User: What surface does this minibinder cover on its target, a bacterial CopY family transcriptional regulator?

Target: MSVKSLSHLEQLIMEIVWACGDCSVRDVVRKINLKKKLAYTTVATILSRLYQKGLVLKETHDSRLYYFPKISKVDYGKSAARSFMRQFFSSFGDSAVASFAQSIERLPKDKKKRLLKLLANPDENK

Starting binder: MDYIEIRRRWSATLGALAELRRQLREEGPRDPARGAELRRQIRAAYDRLAELLVAKEEYFRRPN

In silico complex, binder last:
């Protein structure tokens, strides 16, 4: 399943949610305003959009609305990488795969290993 | 580099790669020097795509 892409503001706020683990709208406002001035209502709207996109869950505790990640940052990254590769295959077909694989093989070993883990279950033993 | 910029560069590089491959198909057989230059540019475009995937992995690996 593919995960929908995030706007710039959605990305900033989603990063805060991943970092804090559970956060009220006020918590997010406090943290984002260290970097970028956003109104409370703007942050609330963006958190609601992330909920509608299936990226966060929400619960009410003591009359307060809290948001939590539904998908981990790592798992979101895997889905986003598959989306990049889907775009590539859609544009060039399987015939370009070998040339792209050569570029991956030229990467430093640590980066290649991490990238292959991100995309699939590659075998690094050979 | 933020994720929005990674997405922009990915799309731009896909577009450039498509155009380079078209030019190689149409111009390369008649002009070997041009074909060699186009192949060099195509290889660089594939390298850039691989680097952008690495940048994406690094972006999403970081906790903050």
């Amino acid at each position: 399943m593919s995960v929908k892409s995030l706007s710039h503001l959605e990305q900033l706020i989603m990063e805060i949610v991943w970092a804090c683990g559970d956060c009220s709208v006020r918590d997010v406002v406090r943290k984002i305003n260290l970097k970028k001035k956003l109104a409370y209502t703007t942050v609330a709207t963006i958190l609601s959009r992330l909920y509608q996109k299936g990226l966060v869950l929400k619960e009410t505790h003591d009359s307060r609305l809290y948001y939590f990640p539904k998908i981990s940052k790592v798992d979101y990254g895997k889905s986003a990488a598959r989306s990049f590769m889907r775009q590539f295959f859609s544009s060039f077909g399987d015939s370009a795969v070998a040339s792209f694989a050569q570029s991956i093989e030229r990467l430093p070993k640590d980066k290649k290993k991490r990238l292959l883990k991100l995309l699939a279950n590659p075998d690094e033993n050979k | 580099m933020d994720y929005i910029e990674i997405r922009r560069r990915w799309s731009a590089t896909l577009g450039a790669l498509a155009e380079l491959r078209r030019q190689l198909r149409e111009e390369g057989p008649r002009d070997p020097a041009r074909g060699a230059e186009l192949r060099r540019q195509i290889r660089a475009a594939y390298d850039r795509l691989a680097e952008l995937l690495v940048a994406k992995e690094e972006y999403f690996r970081r906790p903050n």

Expert: Its two helices cover a mostly helical surface, where the target's F84, F88, F92 and F100 are bordered by polar residues such as E15, R106 and R114. All structures and binding outcomes here are computed, not measured.

User: Each round alters the parent sequence, the best design so far. In binder helix 2, L53 rests against target F84, M85, F100 and L115. Is binding lower or higher after L53D?

Expert: Much lower, by prediction. No reliable bound arrangement emerges, probably because burying a charge among hydrophobic side chains is costly.

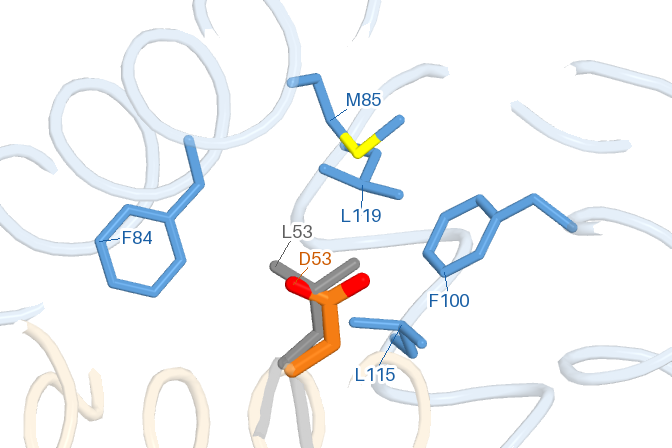
L53D overlaid on the parent's pose near target F84, M85, F100 and L115, with the old side chain gray, the new orange and target residues blue. Throughout, dashed lines are the polar contacts of just the one model drawn; the description keeps to bonds found in a majority of the models.

User: In binder helix 1, R7 touches target F84 and hydrogen-bonds to the target's L6 backbone. Is R7L worth pursuing?

Expert: No, it is predicted to bind worse. Leucine keeps the F84 contact, but its side chain cannot donate the hydrogen bond, which may explain the loss.

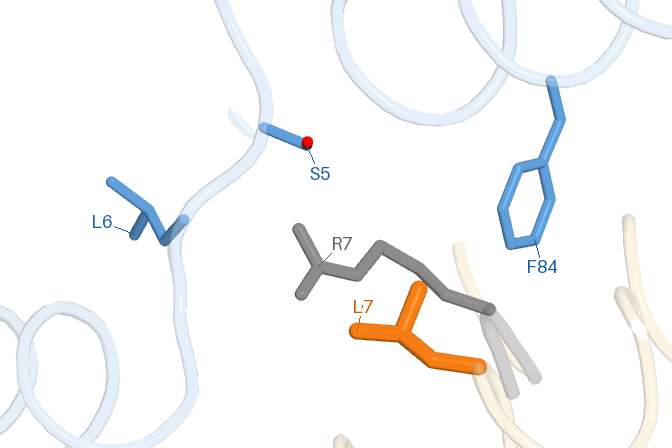
R7L beside target S5, L6 and F84.

User: E57, in helix 2, contacts target L118 and forms a salt bridge with R114. Is the binder improved by E57Y?

Expert: It appears not; predicted binding worsens. Tyrosine keeps L118 but loses R114, suggesting that the charge pair matters.

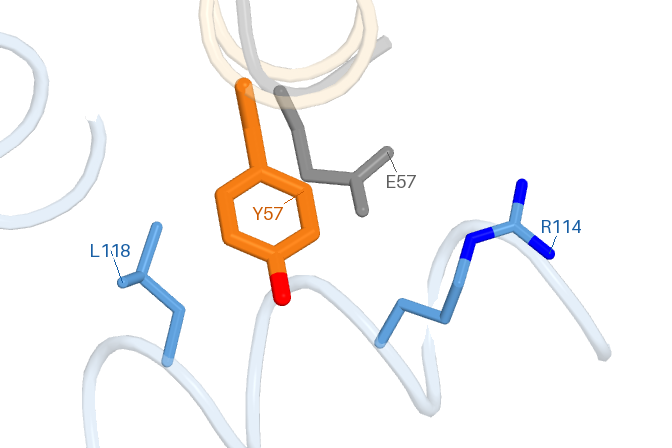
E57Y beside target R114 and L118.

User: Binder Y46, in helix 2, sits among target F88, A96, S99 and F100. Would Y46F tighten or loosen the grip?

Expert: Tighten it, in the model, so Y46F enters the parent sequence. Phenylalanine touches the same residues without the hydroxyl, and the contacts do not explain the gain.

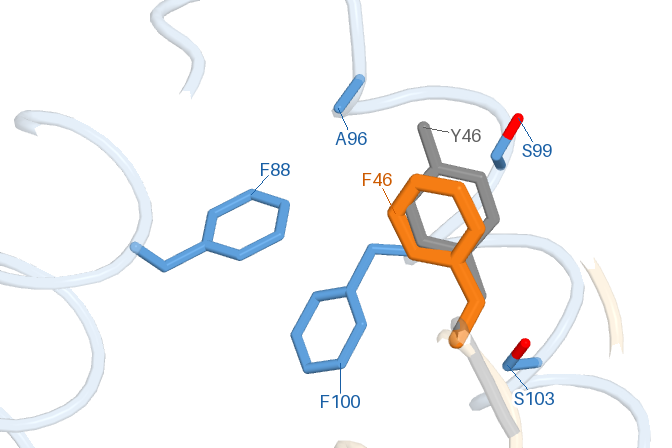
Y46F among target F88, A96, S99 and F100.

User: Next door, D47 hydrogen-bonds to target S103 and pairs with R106. Is D47E likely to make the binder stickier?

Expert: No, it is expected to be less sticky. The salt bridge and backbone hydrogen bond survive, but the side-chain bond to S103 goes, perhaps because glutamate is too long.

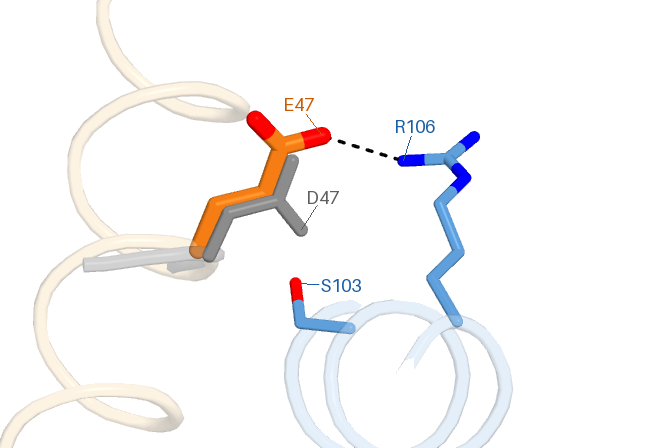
D47E beside target S103 and R106.

User: Late in helix 2, binder Y59 hydrogen-bonds to target E15 and leans on K73. Is binding lower or higher after Y59M?

Expert: Lower, as modelled. Methionine only grazes K73 and loses E15, so tyrosine's ring and hydroxyl probably suit this polar edge.

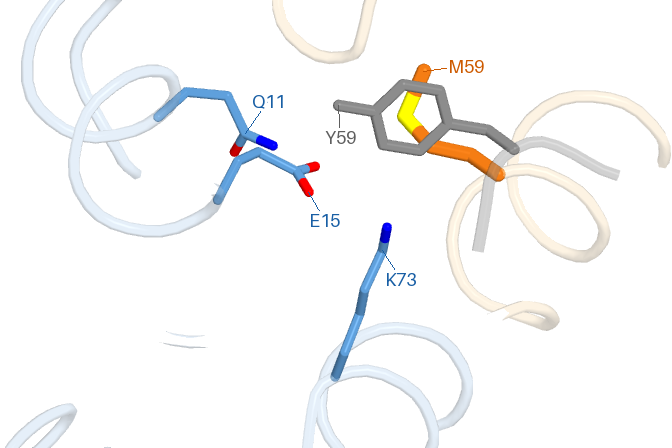
Y59M beside target Q11, E15 and K73.

User: Binder K56, in helix 2, lies over target A80, A81 and F84 and hydrogen-bonds to the G77 backbone. Is K56M worth pursuing?

Expert: Yes, predicted binding improves, and K56M joins the parent sequence. Methionine loses the hydrogen bond but keeps the packing, while binder Y3 gains contact with target Y76 and A80. Removing a charge from a nonpolar patch may be what helps.

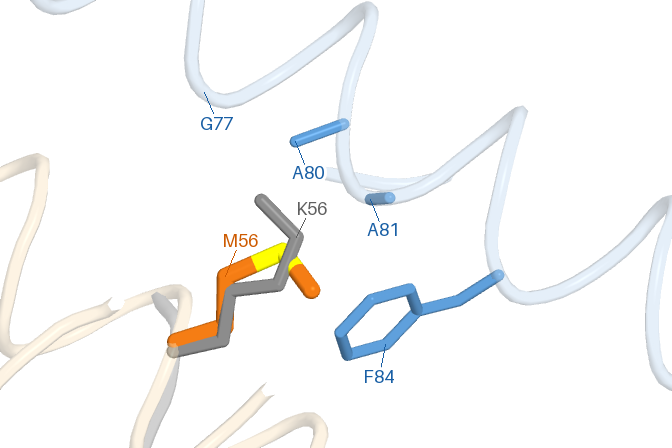
K56M beside target G77, A80, A81 and F84.

User: L14, in helix 1, meets target Q87 and F88. Is the binder improved by L14M?

Expert: It appears not; predicted binding holds steady, so leucine stays. Methionine also reaches target F92, but contacts with F84 lost elsewhere may offset that.

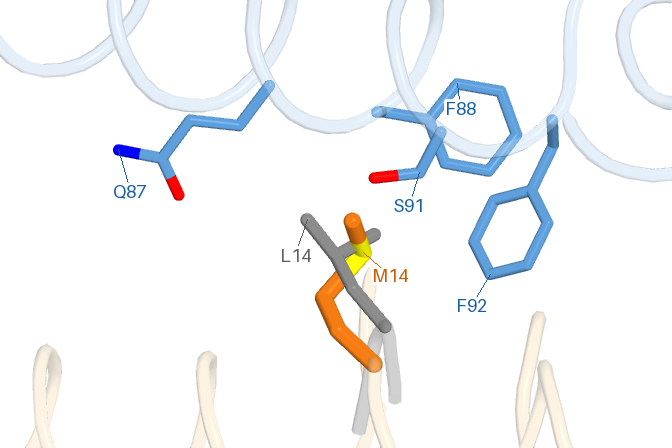
L14M beside target Q87, F88 and F92.

User: At that same leucine, would L14F tighten or loosen the grip?

Expert: Loosen it, by prediction. The ring adds target S91 and F92, while binder Y3 and I6 lose target F84. Its rigid bulk may displace helix 1.

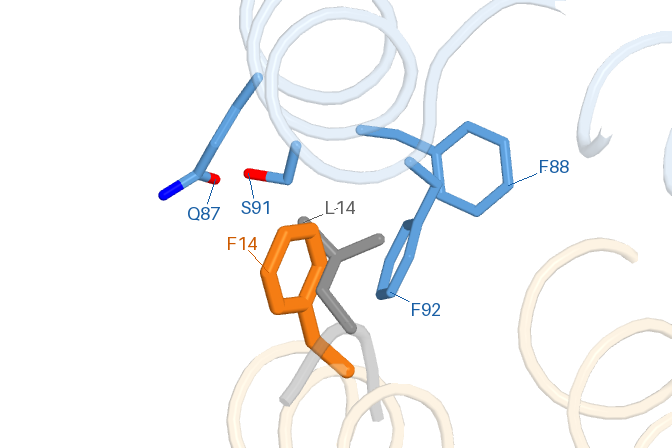
L14F beside target Q87, F88, S91 and F92.

User: F60, late in helix 2, nestles against target W18, K73, Y76 and G77. Is F60R likely to make the binder stickier?

Expert: No, computed binding is about the same, and F60 stays. Arginine keeps G77, reaches target V74 and L118, and hydrogen-bonds to the V74 backbone, possibly compensating for the lost ring.

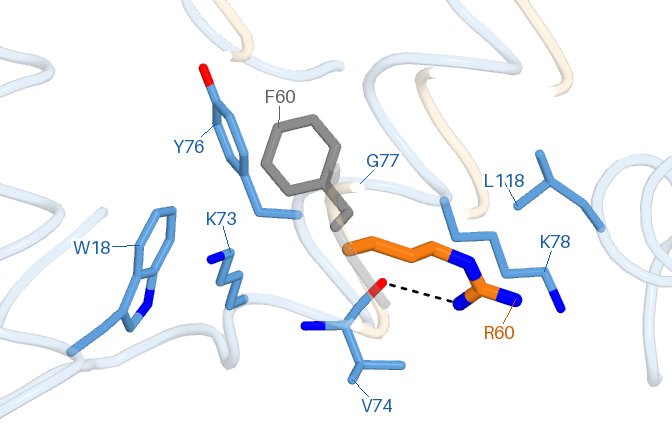
F60R among target W18, V74, G77 and L118.

User: In helix 2, binder R43 lies against the similarly charged target R106. Is binding lower or higher after R43Q?

Expert: Neither; the prediction is essentially the same, so R43 remains. Glutamine removes the like-charge pairing and hydrogen-bonds to target S103, so the repulsion probably costs little.

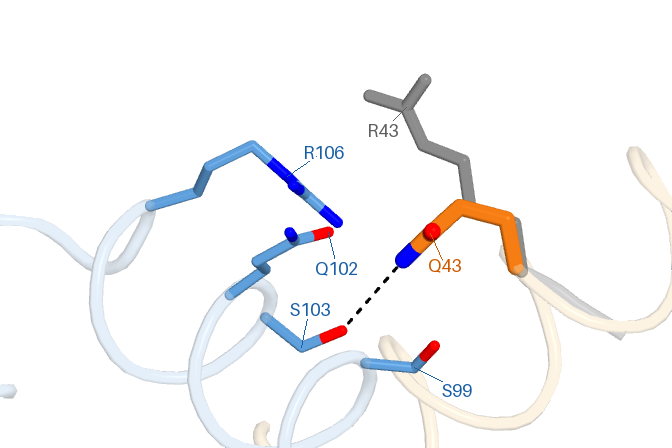
R43Q beside target S103 and R106.

User: Binder L17, in helix 1, touches target F92. Is L17F worth pursuing?

Expert: No, modelled binding is worse. The ring finds no new partner, and binder Y3, W10 and L14 lose contacts, suggesting that its bulk disturbs the helix's fit.

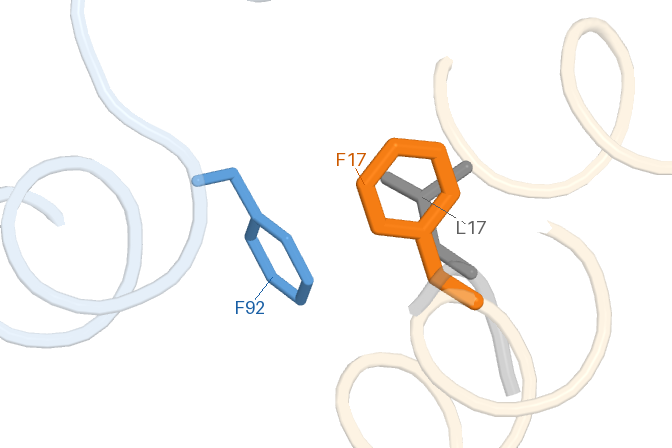
L17F beside target F92.

User: Early in helix 1, Y3 contacts target Y76, A80 and F84. Is the binder improved by Y3F?

Expert: It appears not; predicted binding is similar, and Y3 stays. Phenylalanine keeps those contacts, so the hydroxyl seems dispensable.

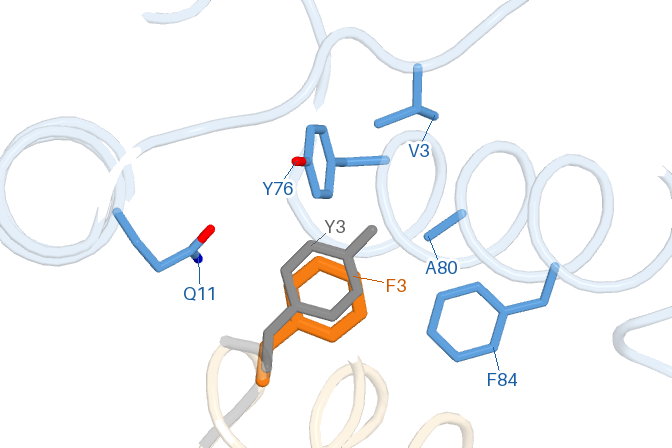
Y3F beside target Y76, A80 and F84.

User: Further along that helix, binder R21 touches target F92 and hydrogen-bonds to S95. Would R21L tighten or loosen the grip?

Expert: Neither, in the model, so R21 remains. Leucine keeps F92 and loses the hydrogen bond, which apparently contributes little.

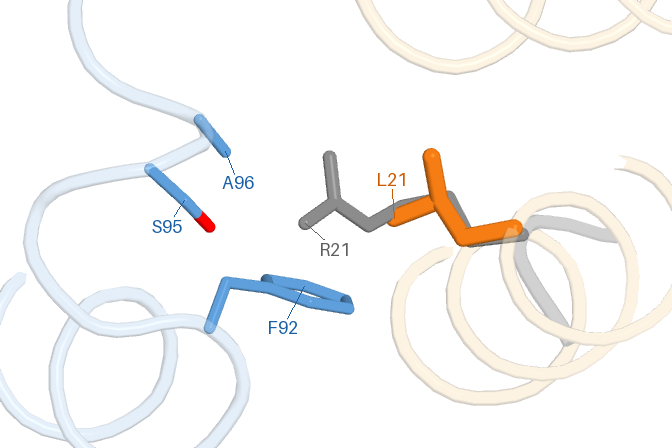
R21L beside target F92 and S95.

User: Back at F60, against target W18, K73, Y76 and G77, is F60W likely to make the binder stickier?

Expert: No, binding is expected to stay level, and the change is not kept. Tryptophan meets the same residues, suggesting room for a larger ring but no reward.

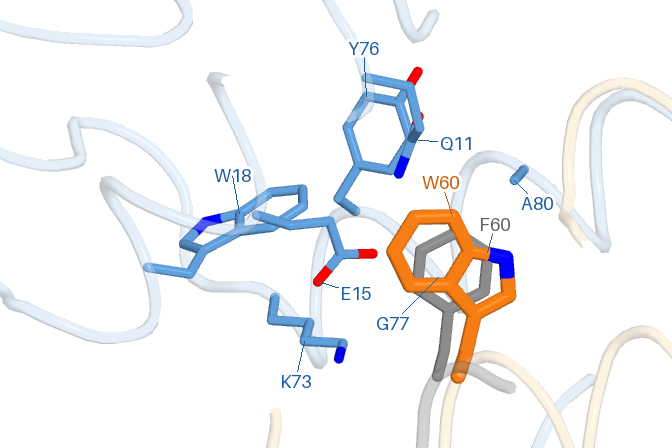
F60W among target W18, K73, Y76 and G77.

User: Binder M56 covers target A80, A81 and F84. Is binding lower or higher after M56A?

Expert: Neither, by prediction, so M56 stays. Alanine only brushes F84, which suggests that the earlier gain owes more to removing lysine than to methionine's packing.

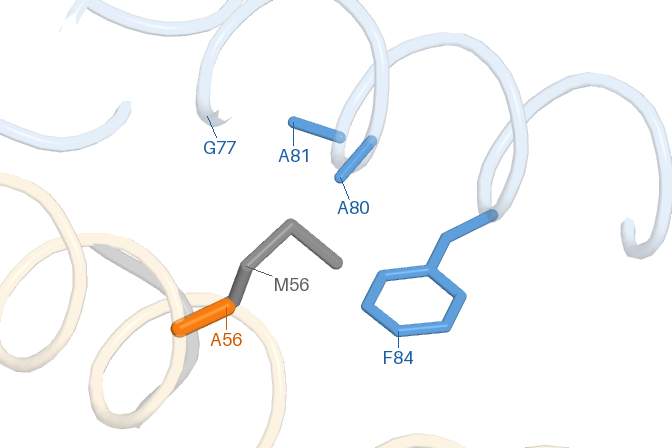
M56A beside target A80, A81 and F84.

User: In helix 2, binder A50 fits against target S103 and I104. Is A50F worth pursuing?

Expert: No, it is predicted to bind far worse. The ring adds target F100, L107 and L115, but binder Y3 and W10 lose interactions with target F84. It probably wedges into a space too small for it.

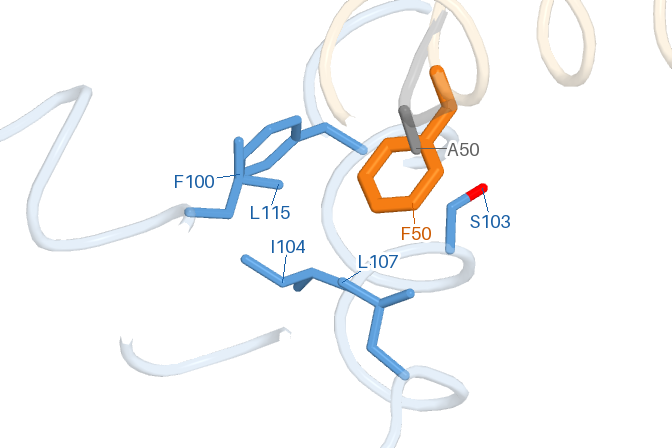
A50F among target F100, S103, I104, L107 and L115.

User: F46 sits among target F88, A96, S99 and F100. Is the binder improved by the reversal F46Y?

Expert: It appears not; predicted binding is about the same, as are the contacts, and F46 stays. With M56 present, phenylalanine's earlier advantage does not recur, so that preference is uncertain.

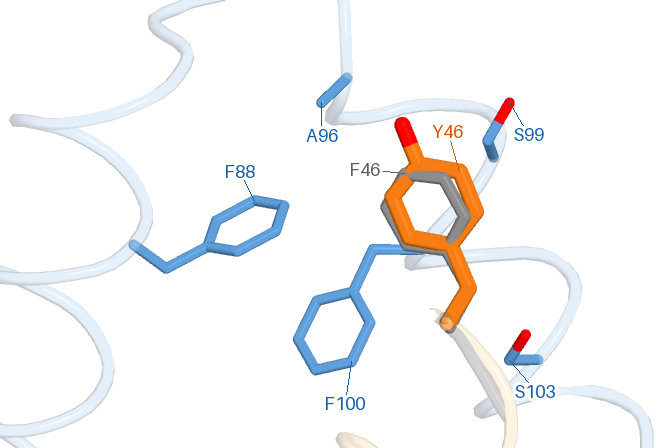
F46Y among target F88, A96, S99 and F100.

User: Which design comes out best?

Expert: Y46F+K56M, which has a confidently modelled interface and is predicted to bind far better than the starting design.

Final binder: MDYIEIRRRWSATLGALAELRRQLREEGPRDPARGAELRRQIRAAFDRLAELLVAMEEYFRRPN

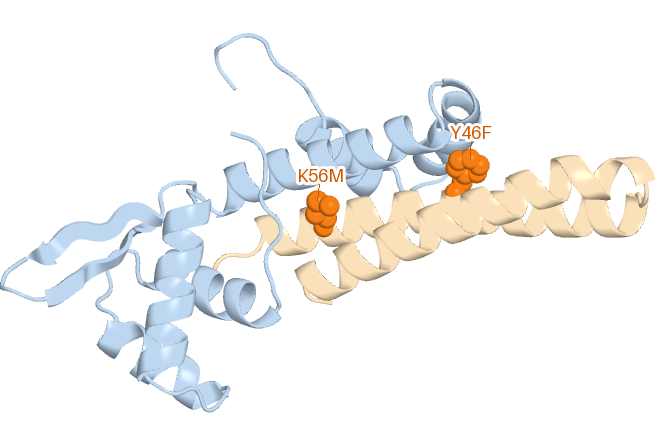
The whole complex, with the target pale blue, the binder pale orange and the Y46F+K56M side chains as orange spheres.

User: What does this target want from a binder?

Expert: The predictions favor a closely fitted nonpolar face on binder helix 2: leucine at 53 against target F84, F100 and L115, an aromatic ring at 46 against target F88 and F100, a small residue at 50, and methionine or alanine rather than lysine at 56.

Around that face, they favor keeping specific polar pairings: binder R7 with the target's L6 backbone, binder D47 with target S103 and R106, binder E57 with target R114, and binder Y59 with target E15. Binder positions 3, 21, 43 and 60 tolerate the changes tried.

They argue most strongly against aspartate at binder position 53 and phenylalanine at 50, and also against phenylalanine in place of leucine at 14 or 17. Touching more of this target does not by itself improve predicted binding.